User: The target is an archaeal phenylacetic acid degradation protein, with this sequence: MTEDTAFHPTFPGFGRMVGLRPVEYGDGECTVEVEVKEAHLNAGGVAHGGLHATLLDTALGGALLSLVRPEEWCATAEIVVSYIRPSTEGMTLTANGKVVKRGKSIAHMEGEIRDSEGRLIATAKGTWAIWKVD

The starting binder is a nanobody, numbered sequentially along its chain: QVQLVESGGGLVQAGGTLKLSCAASGSLSGITLFAWYRQAPGKQRELVASIKGGWFPEYADSVKGRFTISKDNAENTLYLRMNSLKPEDTAVYYCKAQDLRTPSGPAYWGQGTQVTVSS

In silico complex, binder last:
């Protein structure tokens, strides 16, 4: 892929450190991926729940960012994650986040993580605060 | 303080390509918006493309499929590659950086670079 066909392909900061990859973003939806690596594992040899939470927080936040106006910003107020299936090294996890309802200053979000075989790994619901920057 | 310096503007024939650069320096911590705006004579300044929080870019409808925004985080340089240029793309192009984390977050603008598309 040449530079002329590439979009902004990586996250900065914590997302980069964790290895998150943006896949798709727009119209109140966002898709983010990660490959589970040894550094993501807990003492039991499966992915730490923090990985799933980071992936979901990013996908839910990105979904909202795709709807806000240029002068608006947002931040996580609450995210609740339900862990359904363990993740092991080598798996690719795909998070899909979407805006359920965007109010004036609060948005309601939901999302899920699936593996490459379509199996449900985790779900989330959350609320985001929205503000305008003058 | 944040300083933004644009370059890469010029005169180009319709159908041509230009690549604009915006070198950013200074205290970039907290900047959550990098964007390109343009202003044609007698018109309001309009958003062309933006990157917020390191996410996928957003584009004005009038440039989708023709323009590509990107950022080199190691060099703190924002780019705008403009393909299939039209006379209506003629404008001064401005780079913007802004801290969106609070309602009073500061905005910084470059001096602008002229793009002129001849038919």
């Amino acid at each position: 892929m040449t530079e002329d066909t590439a979009f902004h392909p990586t996250f900065p900061g914590f997302g980069r450190m964790v290895g998150l990859r943006p896949v798709e973003y727009g119209d109140g939806e966002c898709t983010v991926e990660v490959e589970v690596k040894e550094a993501h594992l807990n003492a039991g040899g499966v992915a730490h729940g923090g990985l799933h939470a980071t992936l979901l927080d990013t996908a839910l936040g990105g979904a909202l960012l795709s709807l806000v106006r240029p002068e608006e910003w947002c931040a996580t107020a609450e995210i609740v994650v339900s862990y359904i299936r363990p993740s092991t090294e080598g798996m690719t996890l795909t998070a899909n986040g979407k805006v359920v309802k965007r109010g004036k200053s609060i948005a309601h979000m939901e999302g899920e993580i699936r593996d490459s075989e379509g199996r449900l790994i985790a779900t989330a619901k959350g609320t985001w605060a929205i503000w305008k920057v003058d | 303080q944040v300083q933004l310096v644009e370059s890469g503007g010029g005169l180009v024939q319709a159908g041509g390509t230009l690549k604009l650069s915006c070198a950013a320096s200074g205290s970039l911590s907290g900047i959550t918006l990098f964007a390109w705006y343009r202003q044609a004579p007698g018109k309001q300044r309009e958003l062309v493309a933006s990157i917020k929080g390191g996410w996928f870019p957003e584009y004005a409808d009038s440039v989708k499929g023709r323009f590509t925004i990107s950022k080199d985080n190691a060099e703190n340089t924002l780019y705008l590659r403009m393909n299939s240029l039209k006379p209506e793309d003629t404008a001064v192009y401005y780079c913007k950086a802004q801290d969106l984390r609070t309602p009073s977050g500061p905005a910084y603008w470059g001096q602008g670079t002229q793009v002129t598309v001849s038919s």

Expert: Every structure here is modeled, so each effect on binding is a prediction rather than a measurement.

User: If G53F goes into the binder, is the complex more or less stable?

Expert: Much less stable, by prediction. G53, in the binder's CDR2, only grazes the target's P12 and W73, and with phenylalanine there the binder cannot be placed reliably. A large ring may not fit where glycine has no side chain at all. The starting design remains the incumbent, the best so far.

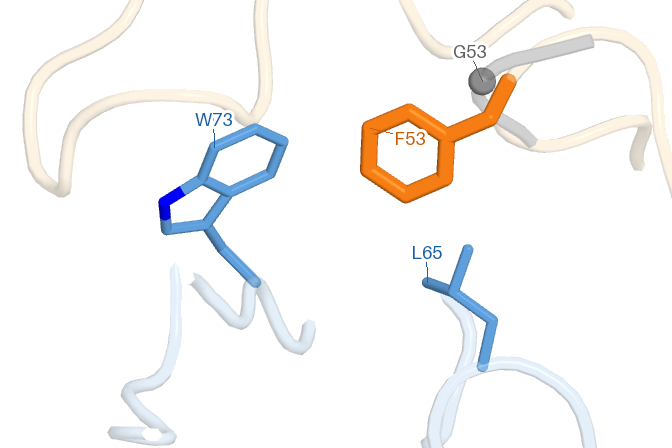
G53F beside the target's L65 and W73, with the old residue gray, the new one orange and target residues blue. In every panel, a dashed line is a polar contact in that particular model; the text follows the consensus of the predictions, so the two can differ.

User: What's your best estimate of whether F56V strengthens, weakens or preserves binding?

Expert: It weakens it, by this estimate. F56 in CDR2 rests against the target's Y25, while the valine variant has no dependable binding pose. Valine is also hydrophobic, but it is short and branches next to the backbone, so it may lack the reach this spot needs. The incumbent stays.

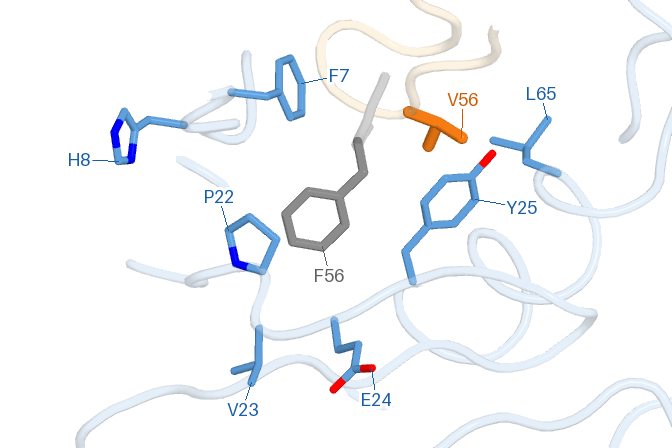
F56V with target residues including F7, P22, Y25 and L65.

User: Would L33M+G105F hurt how this binder sticks to the target?

Expert: Yes, it's predicted to hurt badly. L33 in CDR1 brushes the target's P70, and G105 in CDR3 brushes the target's V133. With both mutated, the arrangement of the complex becomes uncertain. This round alone can't say which mutation is responsible, and the pair is dropped.

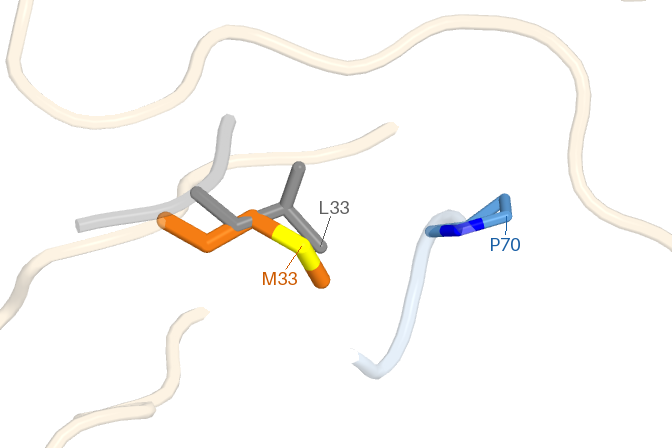
L33M next to the target's P70.

User: Explain what G105F does by itself.

Expert: It severely impairs predicted binding. Again the light touch on the target's V133 gives way to an unreliable pose. G105F is therefore enough to account for the previous loss, leaving the effect of L33M unknown. CDR3 may need glycine's flexibility here, or lack room for a ring. The incumbent holds.

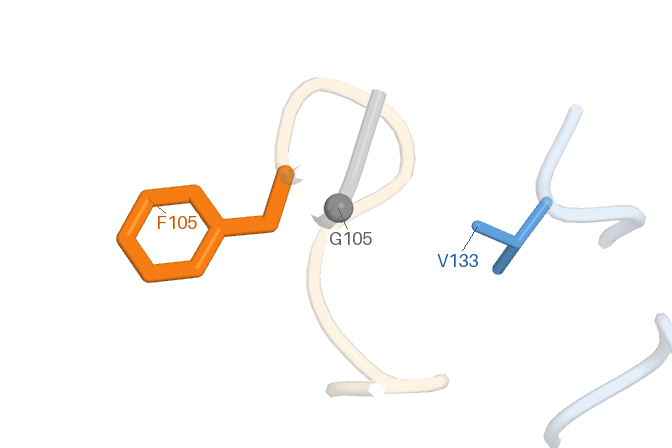
G105F laid onto the earlier design's pose, near the target's V133.

User: Is binding preserved in the I51V variant?

Expert: Yes, essentially preserved in the model. I51 in CDR2 has no consistent contact with the target, whereas valine lies against the target's F7. The swap removes just a methyl group and keeps the branched, hydrophobic character, which may be why it is tolerated. The new contact brings no clear gain, so I51 stays.

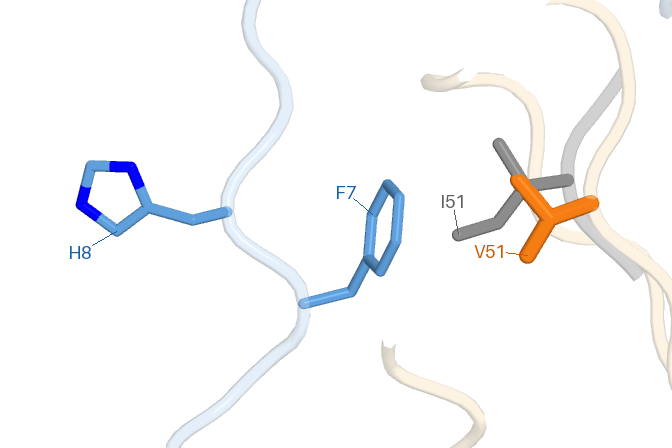
I51V with the target's F7 and H8.

User: Any binding benefit from T32G?

Expert: None, it's a predicted liability. T32 in CDR1 sits against the target's W73, and the glycine variant has no trustworthy pose. Removing the side chain probably takes away a surface for that indole ring and may loosen the loop. T32 is kept.

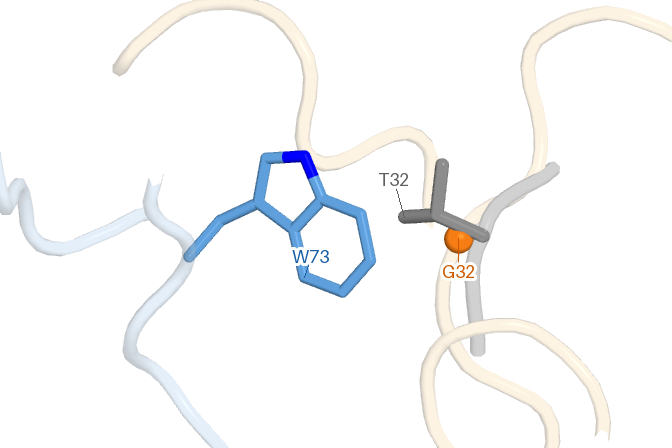
T32G beside the target's W73.

User: With R101K, would the complex be more or less stable?

Expert: Less stable, as modeled. R101 in CDR3 hydrogen-bonds through its backbone to the target's W131. Lysine loses that bond and only skims the target's W73 and W131. Both residues are positive, so charge alone seems insufficient, and arginine's shape may help position the backbone. The incumbent is unchanged.

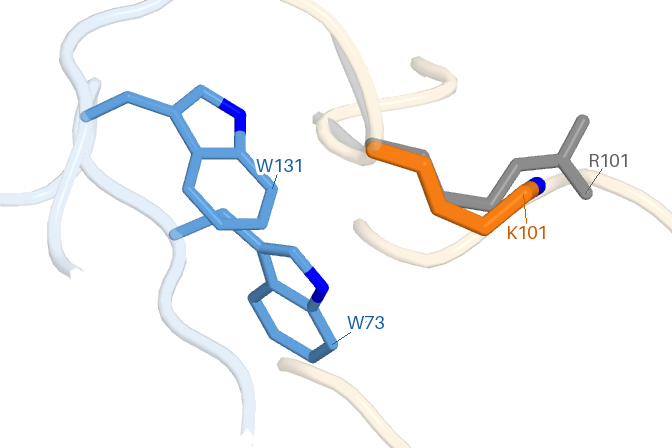
R101K with the target's W73 and W131.

User: Does G53D strengthen, weaken or preserve binding, in your estimate?

Expert: The estimate is that it weakens it. Aspartate presses against the target's W73, which glycine only grazes, but more contact need not be better contact. Putting a carboxylate against a largely nonpolar ring may cost it favorable interactions with water. G53 stays.

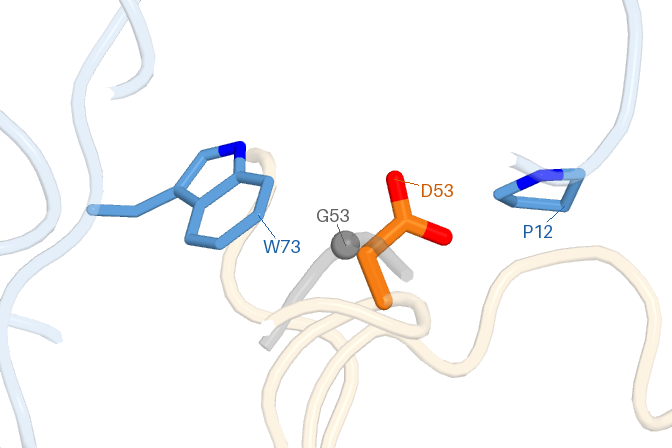
G53D near the target's P12 and W73.

User: Would G53L hurt binding?

Expert: Yes, it's expected to hurt. Leucine also leans on the target's W73, and the binder's E58 loses its hydrogen bond to the target's Y25. Since aromatic, acidic and aliphatic replacements all fare worse, charge can't be the whole explanation. More likely, adding a side chain here shifts CDR2. The mutation is discarded.

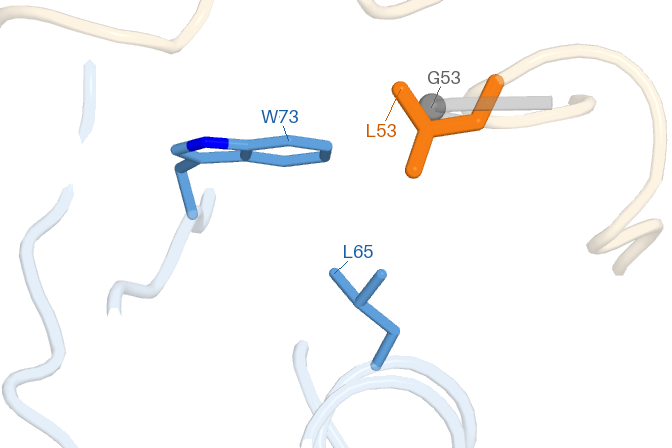
G53L alongside the target's L65 and W73.

User: Explain what K52V+T102V does to binding.

Expert: It sharply impairs it, according to the prediction. K52 in CDR2 lies along the target's W73 and hydrogen-bonds to the backbone of the target's R69 and E72. T102 in CDR3 has only glancing contact with the target's W131 and V133. The double mutant has no convincing pose. Valine's side chain cannot make lysine's hydrogen bonds, which makes K52V the likelier culprit, but neither mutation is isolated. Both are dropped.

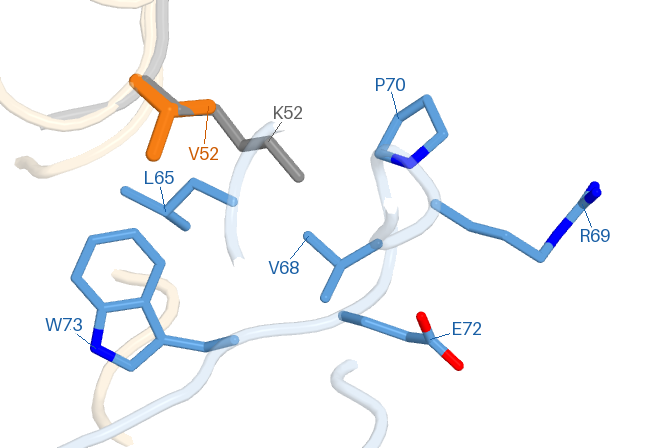
K52V with target residues including R69, E72 and W73.

User: Is binding preserved with E58D+P103G?

Expert: No, predicted binding is reduced. E58 in CDR2 touches and hydrogen-bonds to the target's Y25. P103 in CDR3 nestles against the target's W131 and shares a backbone-to-backbone hydrogen bond with the target's D134. The variant's placement is uncertain. Aspartate may be too short, glycine may leave CDR3 too floppy, or both. The incumbent stands.

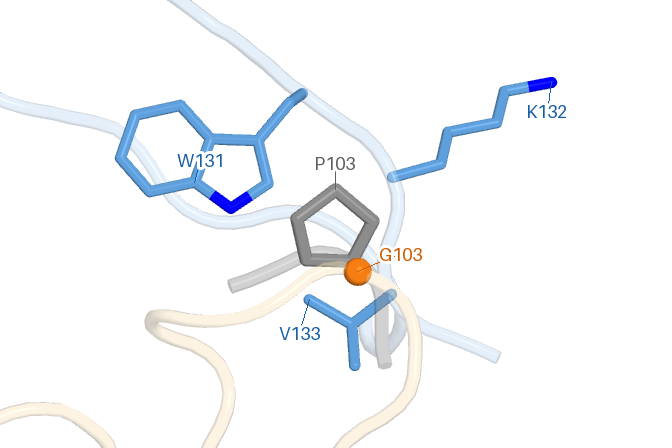
P103G next to the target's W131, K132 and V133.

User: Is there any benefit from Q98N?

Expert: None, the model makes it a major liability. Q98 in CDR3 makes only faint contact with the target's V133 and D134, yet shortening it by one methylene leaves no credible pose. Those contacts don't explain so large an effect, though glutamine might support the loop's shape. The starting design is still the incumbent.

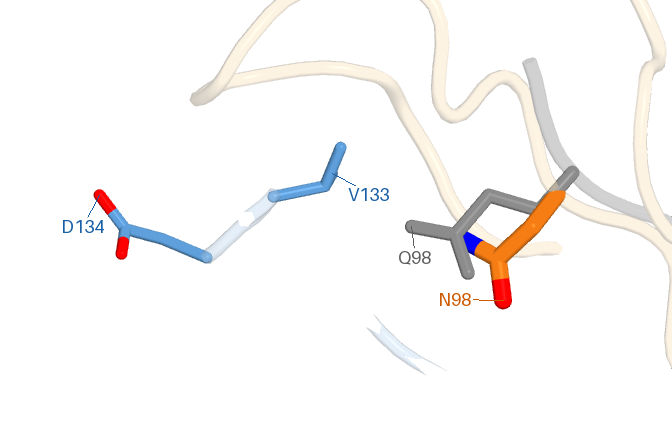
Q98N near the target's V133 and D134.

User: If F56L goes in, is the complex more or less stable?

Expert: Much more stable, by prediction. Phenylalanine rests on the target's Y25, while leucine keeps that contact and also meets L65 and S66 on a target helix. The binder's K52 rearranges too, leaving the target's W73 and trading its hydrogen bonds to the backbone of R69 and E72 for that of L65 and V68. Leucine plausibly offers the reach valine lacks while fitting better than a flat ring. F56L becomes the incumbent.

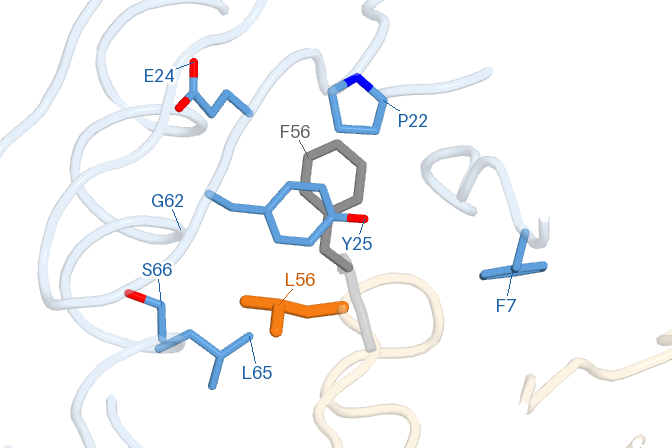
F56L among target residues including Y25, G62, L65 and S66.

User: What's your estimate for L33F+P57I: stronger, weaker or preserved binding?

Expert: Stronger than the incumbent, by this estimate. At CDR1 position 33, phenylalanine settles onto the target's P70, which leucine only brushes, and aromatic rings often pair well with proline. In CDR2, P57 contacts the target's F7, P9 and Y25. Isoleucine keeps F7 and forms a backbone hydrogen bond to Y25, perhaps because it has the amide hydrogen that proline lacks. The binder's S70 loses contact with F7. Neither mutation can be credited alone, and both are carried forward.

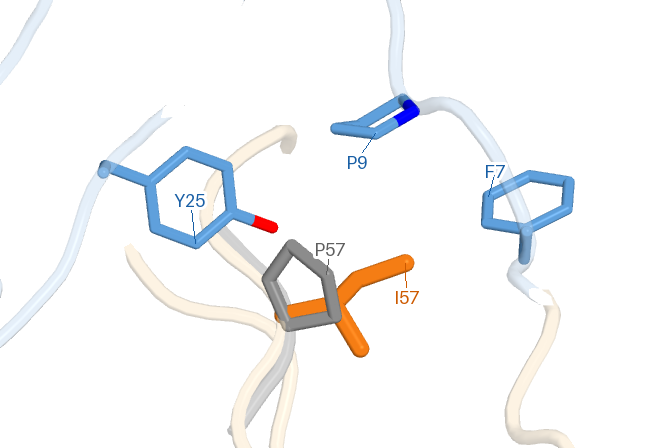
P57I with the target's F7, P9 and Y25.

User: Would L100M hurt how the binder sticks?

Expert: No, it's actually predicted to help. L100 in CDR3 contacts the target's W73 and V133 and hydrogen-bonds through its backbone to the target's W131. Methionine retains all this and extends to the target's E71 and E72, probably because it is longer and unbranched. The binder's Q98 now lies against V133 and hydrogen-bonds to the backbone of the target's D134, while the binder's S70 regains the target's F7. L100M joins the incumbent.

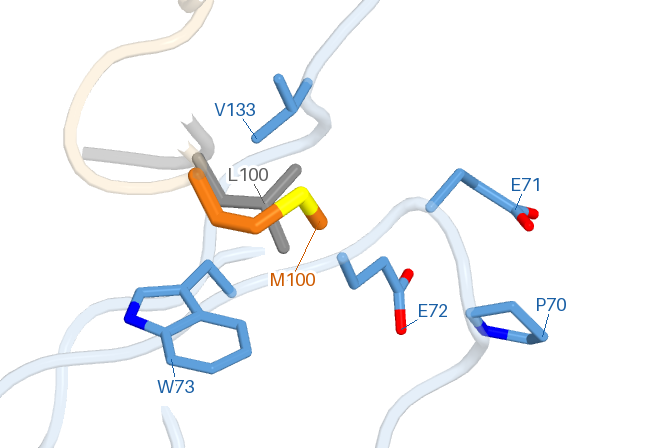
L100M with the target's P70, E71, E72, W73 and V133.

User: Explain what G53T does to this incumbent's binding.

Expert: It impairs it in the model. Threonine replaces glycine's faint contacts with firmer ones to the target's L65 and W73, and the binder's F33 also reaches W73. The added contacts don't explain the loss. As with the other replacements here, the loop may need glycine's small size or backbone freedom. G53 is retained.

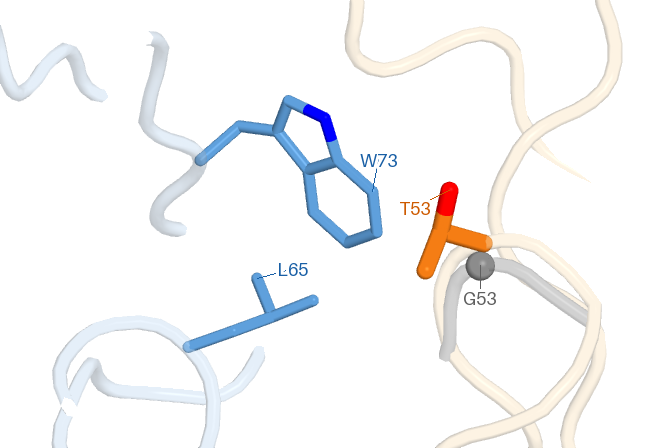
G53T beside the target's L65 and W73.

User: Is binding preserved in the M100K+P103K variant?

Expert: No, it's predicted to fall. K100 keeps methionine's contacts with the target's W73, V133 and W131 and adds a hydrogen bond to the backbone of the target's P70, but no longer lies against E71 and E72. K103 keeps proline's interactions with the target's W131 and D134. Meanwhile, the binder's Q98 loses its hold on V133 and D134. Charge in a largely nonpolar patch or the loss of proline's rigidity could be the cause, but the mutations aren't separated. Neither is kept.

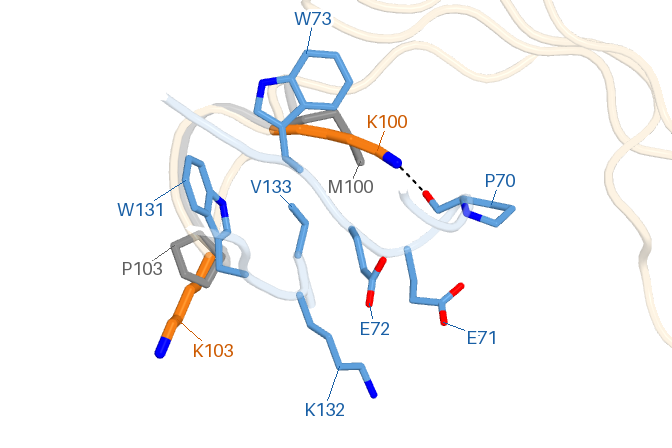
M100K+P103K with target residues including P70, W73, W131 and V133.

User: Which design comes out best, and what does this target want from a binder?

Expert: The best is the starting design with L33F+F56L+P57I+L100M, predicted to bind far better and with a confidently modeled interface. Its sequence is: QVQLVESGGGLVQAGGTLKLSCAASGSLSGITFFAWYRQAPGKQRELVASIKGGWLIEYADSVKGRFTISKDNAENTLYLRMNSLKPEDTAVYYCKAQDMRTPSGPAYWGQGTQVTVSS

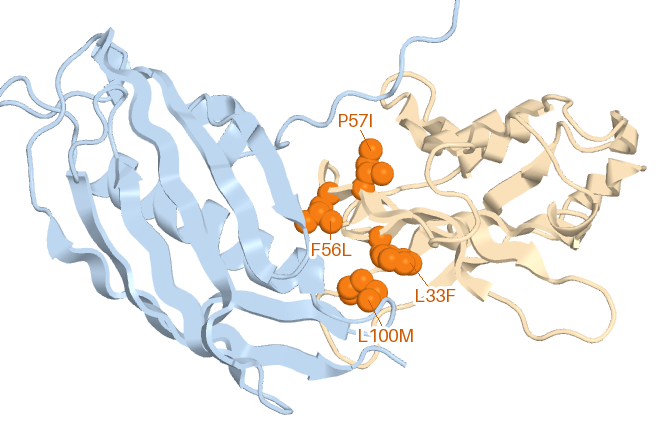
The whole final complex, with the target pale blue, the binder pale orange and side chains that differ from the start as orange spheres.

The predictions favor close hydrophobic fit supported by backbone hydrogen bonds. In the binder's CDR2, W55 lies against the target's F11, P12, P22, Y25 and G62, while leucine, the best residue tried at 56, spans Y25, L65 and S66. K52 supplies a long hydrogen-bond donor for the backbone of the target's L65 and V68, and in the final model it touches W73 again. Isoleucine at 57, by the target's F7 and Y25, and phenylalanine at 33, by its P70, are favored as a pair. The framework contributes too, with L47 on the target's P70, T68 on A6 and S70 on F7.

In CDR3, the predictions favor flexible, nonpolar methionine at 100, reaching the target's E71, E72, W73 and V133. The binder's Q98 and P103 hold the target's stretch from W131 to D134. R101 does better than lysine, and in CDR1, T32 does better than glycine against the target's W73.

They disfavor every replacement tried for the binder's G53, a bulky ring at 105, valine at 56, a shorter amide at 98, and the pairs K52V+T102V, E58D+P103G and M100K+P103K. Extra contact alone is a poor guide, and lightly touching residues such as G53, Q98 and G105 appear worth preserving.